# Mutating an antibody against a bacterial DUF4397 protein

The target is a bacterial DUF4397 domain-containing protein, or possibly one domain of it.

Target sequence: MTITQIKVTKADNELFLIASTARGSSELLHYKSGGNKPVDVTIYPSVILAPGTYSLTMVGVNWGGPSAYEVIVTEDDTDTPYSGGSSSGSVGVDWTQTISINI

Starting antibody Fv, with VH and VL each numbered sequentially: VH: QVQLVQSGAEVKKPGASVKVSCKASGYTSTNEYIHWVRQAPGQGLEWMGTINLNSGKTNYAQKFQGRVSMTRDTSTSTVYMELSSLRYEDTAVYYCARRLLILFGGRVLGESSALGYWGQGTLVTVSS VL: QSVLTQPASVSGSPGQSITISCTGTSSNDGGIYLVSWYQQHPGKAPKLMIYEVSKRASGVSSRFSGSKSGNTASLTISGLQAEDEADYYCFSFTSNGRRVFGGGTKLTVL

Predicted structure:
Amino acid sequence: MTITQIKVTKADNELFLIASTARGSSELLHYKSGGNKPVDVTIYPSVILAPGTYSLTMVGVNWGGPSAYEVIVTEDDTDTPYSGGSSSGSVGVDWTQTISINI
Amino acid sequence: QVQLVQSGAEVKKPGASVKVSCKASGYTSTNEYIHWVRQAPGQGLEWMGTINLNSGKTNYAQKFQGRVSMTRDTSTSTVYMELSSLRYEDTAVYYCARRLLILFGGRVLGESSALGYWGQGTLVTVSS
Amino acid sequence: QSVLTQPASVSGSPGQSITISCTGTSSNDGGIYLVSWYQQHPGKAPKLMIYEVSKRASGVSSRFSGSKSGNTASLTISGLQAEDEADYYCFSFTSNGRRVFGGGTKLTVL
């Protein structure tokens, strides 16, 4: 199935999207937010990546306190939300999600 | 521009089947899903399922599994929705629809989850 | 299992602003994502007005705007006009990928 877009709707505070193959990785997004602003970022992976199968890794980084992450991946005709976060937490990575995607 | 043109109105008896067509034109996508949505008189919109025009892959709403069959003809860019074992409550307008294309400089950049293009609708009346 | 709840009807006078709500359930997999809004005049196919919560479809008046707070999306129509009298539907997918329309809202312009 072919990914047509990746949409970020929450990134409190920081989100990395990394696409990987056996030959290496590409950074699709690095987004930072203080948590007080709406997040509306859309990535069209075919503009950046050659066709193929990738491992998509989502990494949420907290700056302390509440965190929230939300990524919506459109694959073929299916929209799948991935979300994470906590009501309170330490500084550092507090969310990871890895899925297989095709471009 | 994207156009979806549907077949004309049908009158059917309970227990029969109906087959509605939807012809797609005005697009450059190689991965096109056509959705079917119905609306009974005085009622809301109800999603029925989808079919890929290129591969023929289908996905049906649970309510219609066993009664709905979607097919396509790639040479005419046409999809078909067939509903069998018709009942009086299947009286509705049946729409085909397609996801909105996101354009930049006249090029298709991607698609939204929203249904941006709709056929004119096909009234199916089930009466004895 | 998720149901999108809209008010059955809303009314306003010409020139006023009105808001139509669309609320998803707060169950484990109940949530609204990338909400879109459709206008439907009698005998016509639905027309996309707002997509991805707040983006206007091509050719749609700036009087139409969309927003979302928590599990509630809102369609706001400012400067209400007679031609705005129609049925309005929200549409979203659930966390398990199912597609759901709201029950619809009849807007009457007095």

Every structure, gain, loss and neutral effect below is computed rather than measured.

## The CDR3 loops and their neighbors

Problem. Trial 1 combines VH p.Ser113Lys + VL p.Arg99Gln, both in CDR3 loops. How does it compare with the starting baseline?

Solution. The calculation strongly disfavors it. VH Ser113 grazes target Asp79, while VL Arg99 salt-bridges target Asp77 and hydrogen-bonds its backbone. The mutant has no reliable pose, and this trial cannot separate the mutations.

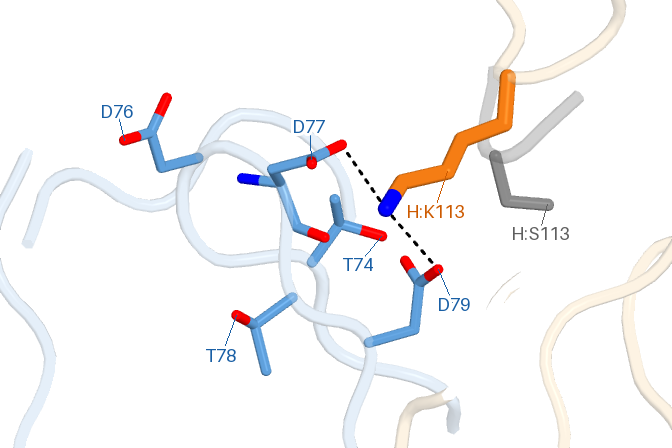
VH p.Ser113Lys near target Asp77 and Asp79, with the old side chain gray, the new one orange and target residues blue. Each close-up shows one of several predicted models, with close polar atoms joined by dashes; the text goes by what most predictions agree on, which may be fewer bonds.

Problem. What does VL p.Leu34Ser, in CDR-L1, do in trial 2?

Solution. It ranks worse and is dropped. Leucine packs against target strand residues Lys7 and Ile72, whereas serine hydrogen-bonds target Asp79. VL Phe93 also leaves Ile72, and VH Arg99 loses its salt bridge to target Asp77. New polar contacts apparently cannot repay these losses.

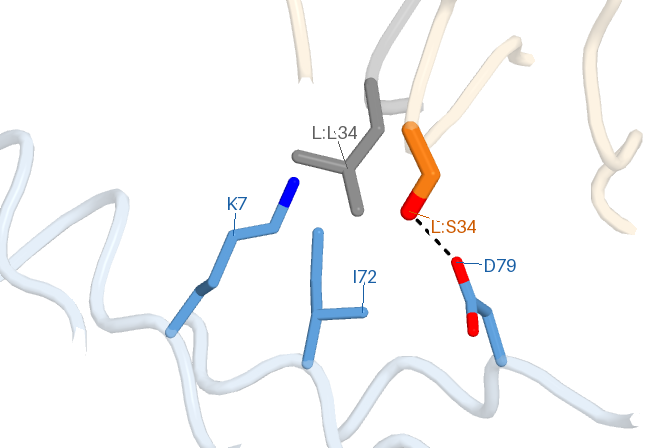
VL p.Leu34Ser with target Lys7, Ile72 and Asp79.

Problem. Trial 3 tests VH p.Ser113Lys alone. What happens?

Solution. It underperforms badly in silico, again without a reliable pose, so the baseline stands. Lysine might seem suited to target Asp79, but it probably cannot fit where serine sits. This mutation suffices to explain trial 1, leaving the glutamine's effect unknown.

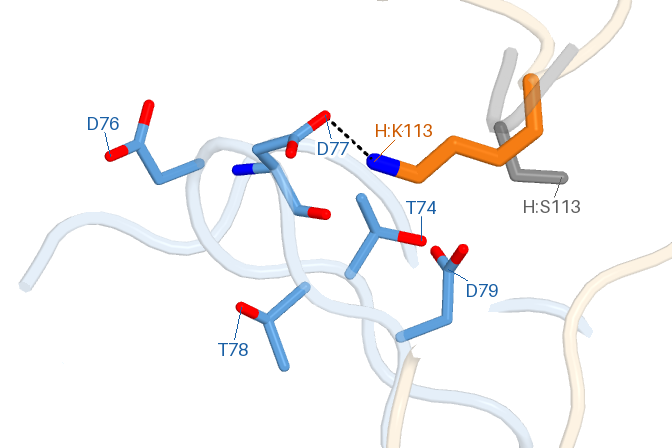
VH p.Ser113Lys beside target Thr74 and Asp76 through Asp79.

Problem. How does VL p.Arg99Lys fare in trial 4?

Solution. It is predicted to improve binding and becomes the baseline. Lysine keeps the positive charge and the hydrogen bond to target Asp77's backbone, though the salt bridge is absent in this model. VH Thr50 gains a hydrogen bond to Asp77. The slimmer cation may fit better around this aspartate.

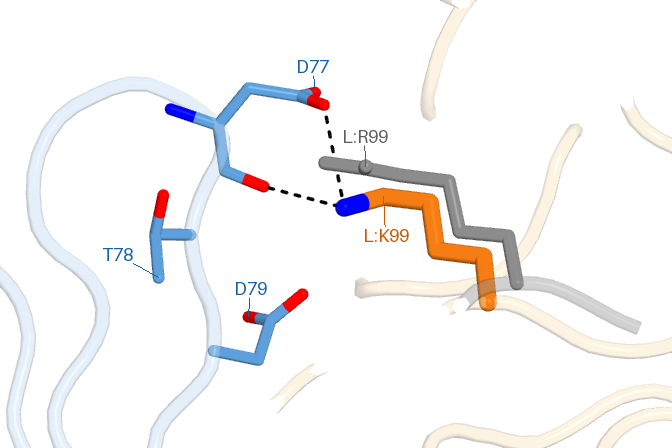
VL p.Arg99Lys with target Asp77, Thr78 and Asp79.

Problem. Trial 5 pairs VH p.Thr50Ile + VH p.Ser113Gly, in CDR-H2 and CDR-H3. What follows?

Solution. The pair is predicted to impair binding and is discarded. Isoleucine still packs against target Asp77 but lacks threonine's hydrogen bond, and glycine gives up serine's slight contact with target Asp79. VH Arg99 loses its Asp77 backbone bond and Asp79 salt bridge. That disruption may explain the decline, although neither mutation is isolated.

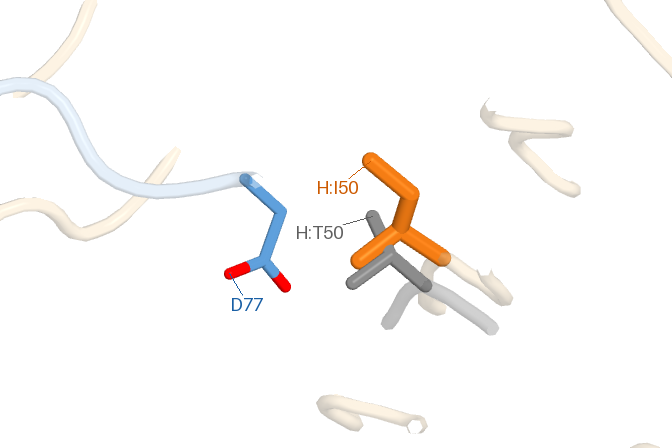
VH p.Thr50Ile beside target Asp77.

Problem. What is the effect of VL p.Ser95Glu, in CDR-L3, in trial 6?

Solution. It is predicted to be tolerated, without displacing the baseline. Either side chain only brushes target Pro81, suggesting a peripheral position. VH Thr50's hydrogen bond to target Asp77 disappears at no evident cost.

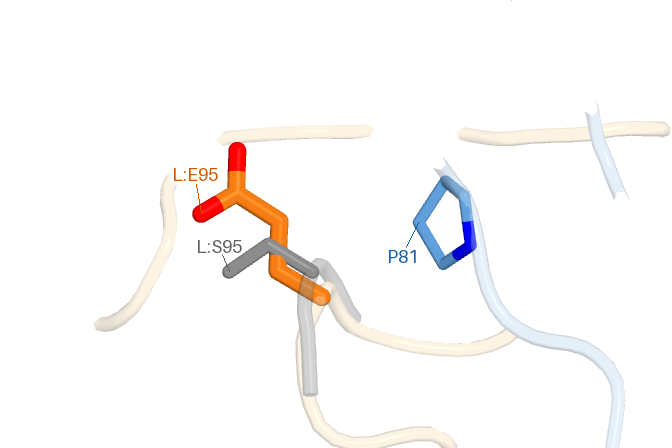
VL p.Ser95Glu near target Pro81.

Problem. Trial 7 makes VL p.Phe93Trp, also in CDR-L3. How does it rank?

Solution. It ranks far worse, so phenylalanine stays. Phenylalanine lies against target Ile72, Asp79 and Pro81; tryptophan loses Ile72. VH Thr50 and VH Arg99 also lose hydrogen bonds to target Asp77. The larger ring probably fits poorly and unsettles its neighbors.

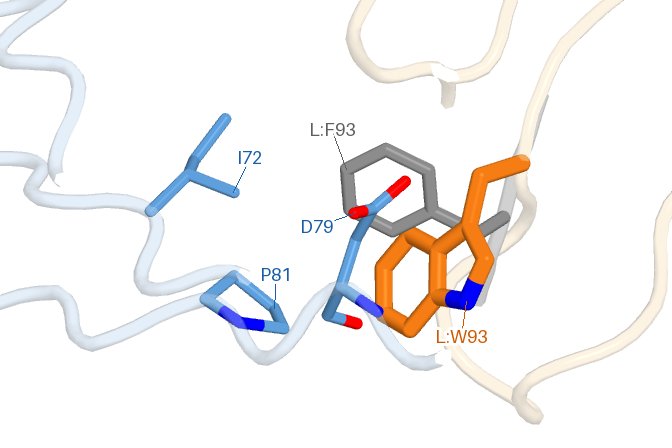
VL p.Phe93Trp with target Ile72, Asp79 and Pro81.

Problem. What comes of VH p.Thr50Ala + VH p.Gly110Ser + VL p.Arg98Ile in trial 8?

Solution. The calculation favors the combination, and all of it enters the baseline. Alanine retains only a faint contact with target Asp77, so threonine's hydrogen bond is dispensable here. At VH 110, in CDR-H3, glycine grazes target Gln5 and Tyr44, whereas serine grazes Gln5, Lys7 and Thr42. Neither residue at VL 98 steadily touches the target. VH Lys57 gains packing against target Asp76, but other packing is lost. The contacts do not clearly explain the gain or assign credit.

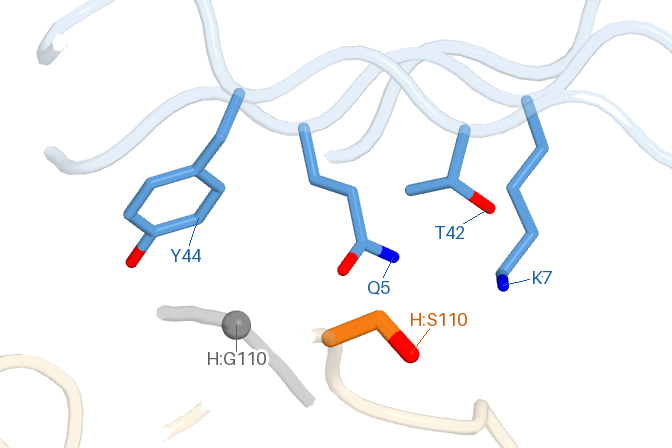
VH p.Gly110Ser with target Gln5, Lys7, Thr42 and Tyr44.

## Around target Glu70 and the Asp76–Asp79 stretch

Problem. Trial 9 introduces VH p.Arg99Lys + VL p.Tyr33Asp, in CDR-H3 and CDR-L1. What is the result?

Solution. The pair is predicted to be severely damaging and is rejected. VH Arg99 salt-bridges target Asp77 and Asp79 and bonds to Asp77's backbone; lysine scarcely reaches either. VL Tyr33 packs against target Glu70 and Pro81, whereas aspartate puts a like charge beside Glu70. The pose shifts, and either mutation could be responsible.

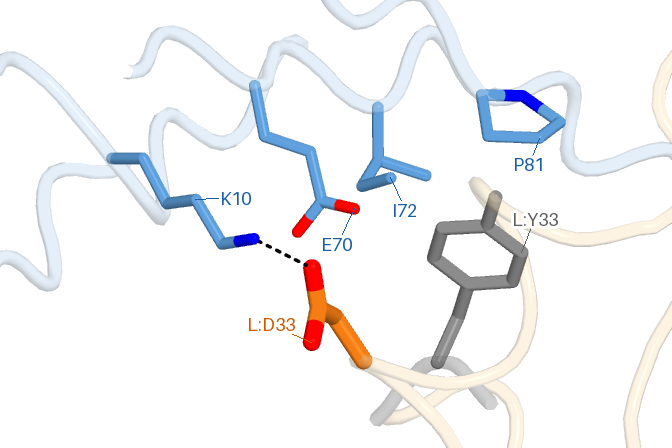
VL p.Tyr33Asp with target Lys10, Glu70, Ile72 and Pro81.

Problem. How does VH p.Arg99Tyr perform in trial 10?

Solution. It underperforms the baseline by a wide margin and is dropped. Tyrosine makes only glancing contact with target Asp77 and Asp79, and VH His35 loses its hydrogen bond to Asp77. Since lysine also engages poorly here, arginine's reach and broad, charged guanidinium group probably matter.

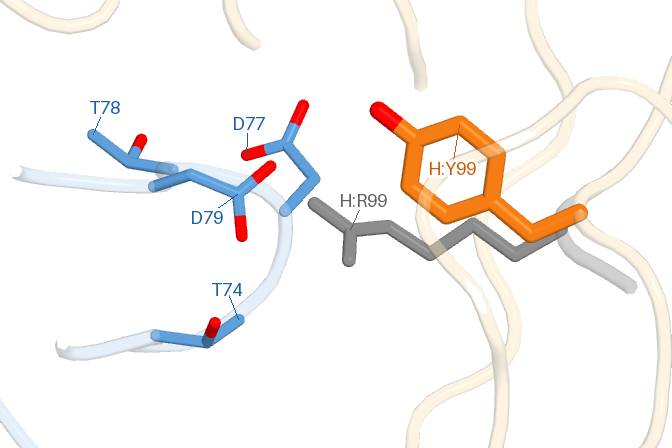
VH p.Arg99Tyr with target Thr74, Asp77, Thr78 and Asp79.

Problem. Trial 11 changes CDR-H1 with VH p.Tyr33Lys + VH p.His35Tyr. Where does it land?

Solution. It ranks about level, leaving the baseline unchanged. Lysine preserves tyrosine's packing against target Asp76 and Asp77 and adds a bond to Asp76's backbone. VH Tyr35 lacks histidine's hydrogen bond to Asp77, and VH Arg99 loses its polar links to that residue. VL Lys99, which salt-bridges Asp77 in this baseline, switches to target Asp79. Gains and losses seem to cancel.

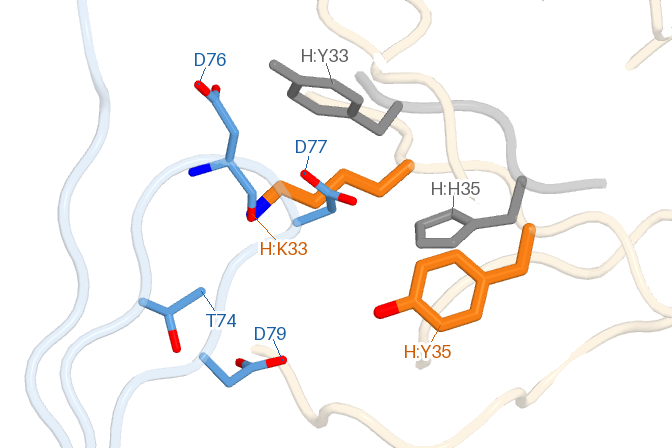
VH p.Tyr33Lys + VH p.His35Tyr with target Thr74, Asp76, Asp77 and Asp79.

Problem. What does VH p.Tyr33Trp do in trial 12?

Solution. It is neutral in silico and is not adopted. Tryptophan packs against target Asp76 and Asp77 just as tyrosine does. With trial 11, this suggests that various large side chains can cover this loop.

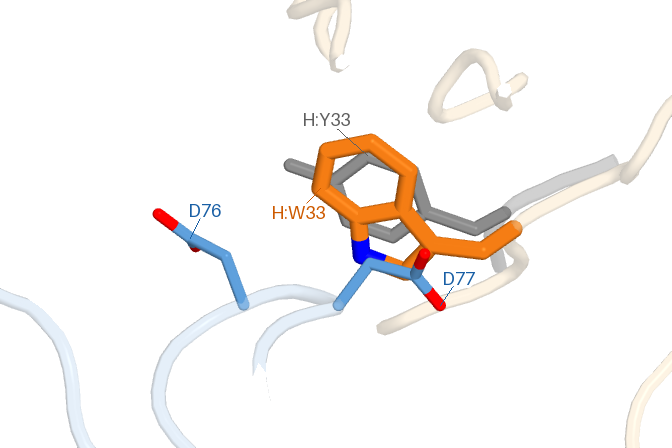
VH p.Tyr33Trp with target Asp76 and Asp77.

Problem. On the other chain, how does VL p.Tyr33Arg fare in trial 13?

Solution. The calculation disfavors it, and tyrosine remains. Arginine keeps the packing against target Pro81 and replaces packing against target Glu70 with a salt bridge. An exposed ion pair may be worth less than the ring's broad contact, a reading consistent with trial 9.

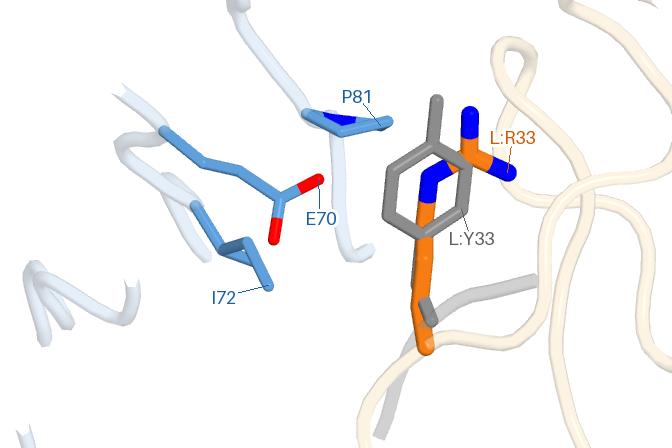
VL p.Tyr33Arg with target Glu70, Ile72 and Pro81.

## CDR-H2 and CDR-H3

Problem. What is the effect of VH p.Ser55Arg + VH p.Leu109Ile in trial 14?

Solution. The pair is predicted to be advantageous and is kept. Neither original residue steadily contacts the target in the baseline. Arginine now salt-bridges target Asp76 and hydrogen-bonds target Met1's backbone, while isoleucine brushes target Thr42 and Tyr44. VH Ser110 gains a hydrogen bond to Thr42, and VH Glu111 a backbone bond to Tyr44. Either mutation, or both, could supply the gain.

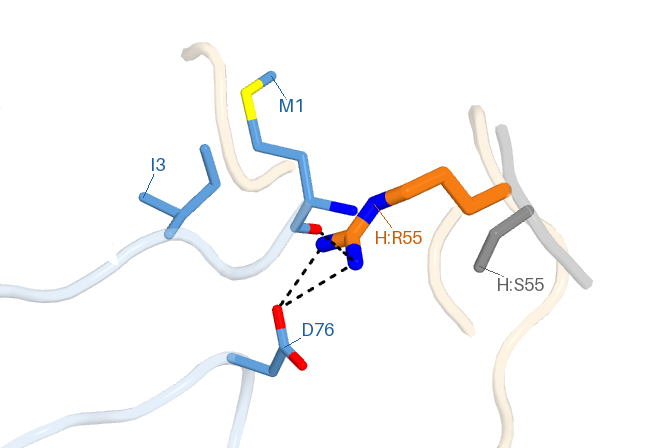
VH p.Ser55Arg with target Met1, Ile3 and Asp76.

## What the target wants

The best design carries VH p.Thr50Ala + VH p.Ser55Arg + VH p.Leu109Ile + VH p.Gly110Ser + VL p.Arg98Ile + VL p.Arg99Lys. It ranks far better than the start, with a confidently predicted interface.

Final sequence: VH: QVQLVQSGAEVKKPGASVKVSCKASGYTSTNEYIHWVRQAPGQGLEWMGAINLNRGKTNYAQKFQGRVSMTRDTSTSTVYMELSSLRYEDTAVYYCARRLLILFGGRVISESSALGYWGQGTLVTVSS VL: QSVLTQPASVSGSPGQSITISCTGTSSNDGGIYLVSWYQQHPGKAPKLMIYEVSKRASGVSSRFSGSKSGNTASLTISGLQAEDEADYYCFSFTSNGIKVFGGGTKLTVL

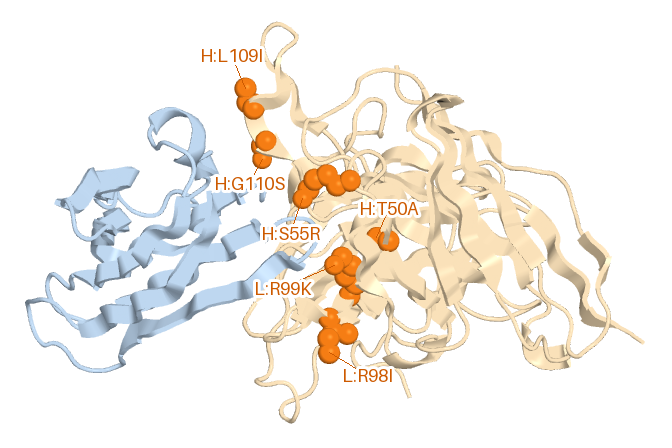
The final complex, with the target pale blue, the antibody pale orange and side chains that differ from the start as orange spheres.

The predictions favor well-placed positive charges around the target's aspartates: arginine at VH 99 for Asp77 and Asp79, and lysine at VL 99 for Asp77. VH Arg55 and VH Lys57 pair with Asp76, while VH Tyr33 covers that loop and tolerates tryptophan.

On the target's Ile72 and Pro81 patch, they favor the hydrophobic packing of VL Phe93, VL Leu34 and VL Tyr33. VH Ser110 and the backbone of VH Glu111 add hydrogen bonds around target Gln5, Lys7, Thr42 and Tyr44, though their contribution is not isolated.

The calculations argue against lysine at VH 113, tryptophan at VL 93, replacing VH Arg99, or trading CDR-L1 packing for polar contacts. Charge appears to help only where the side chain also fits.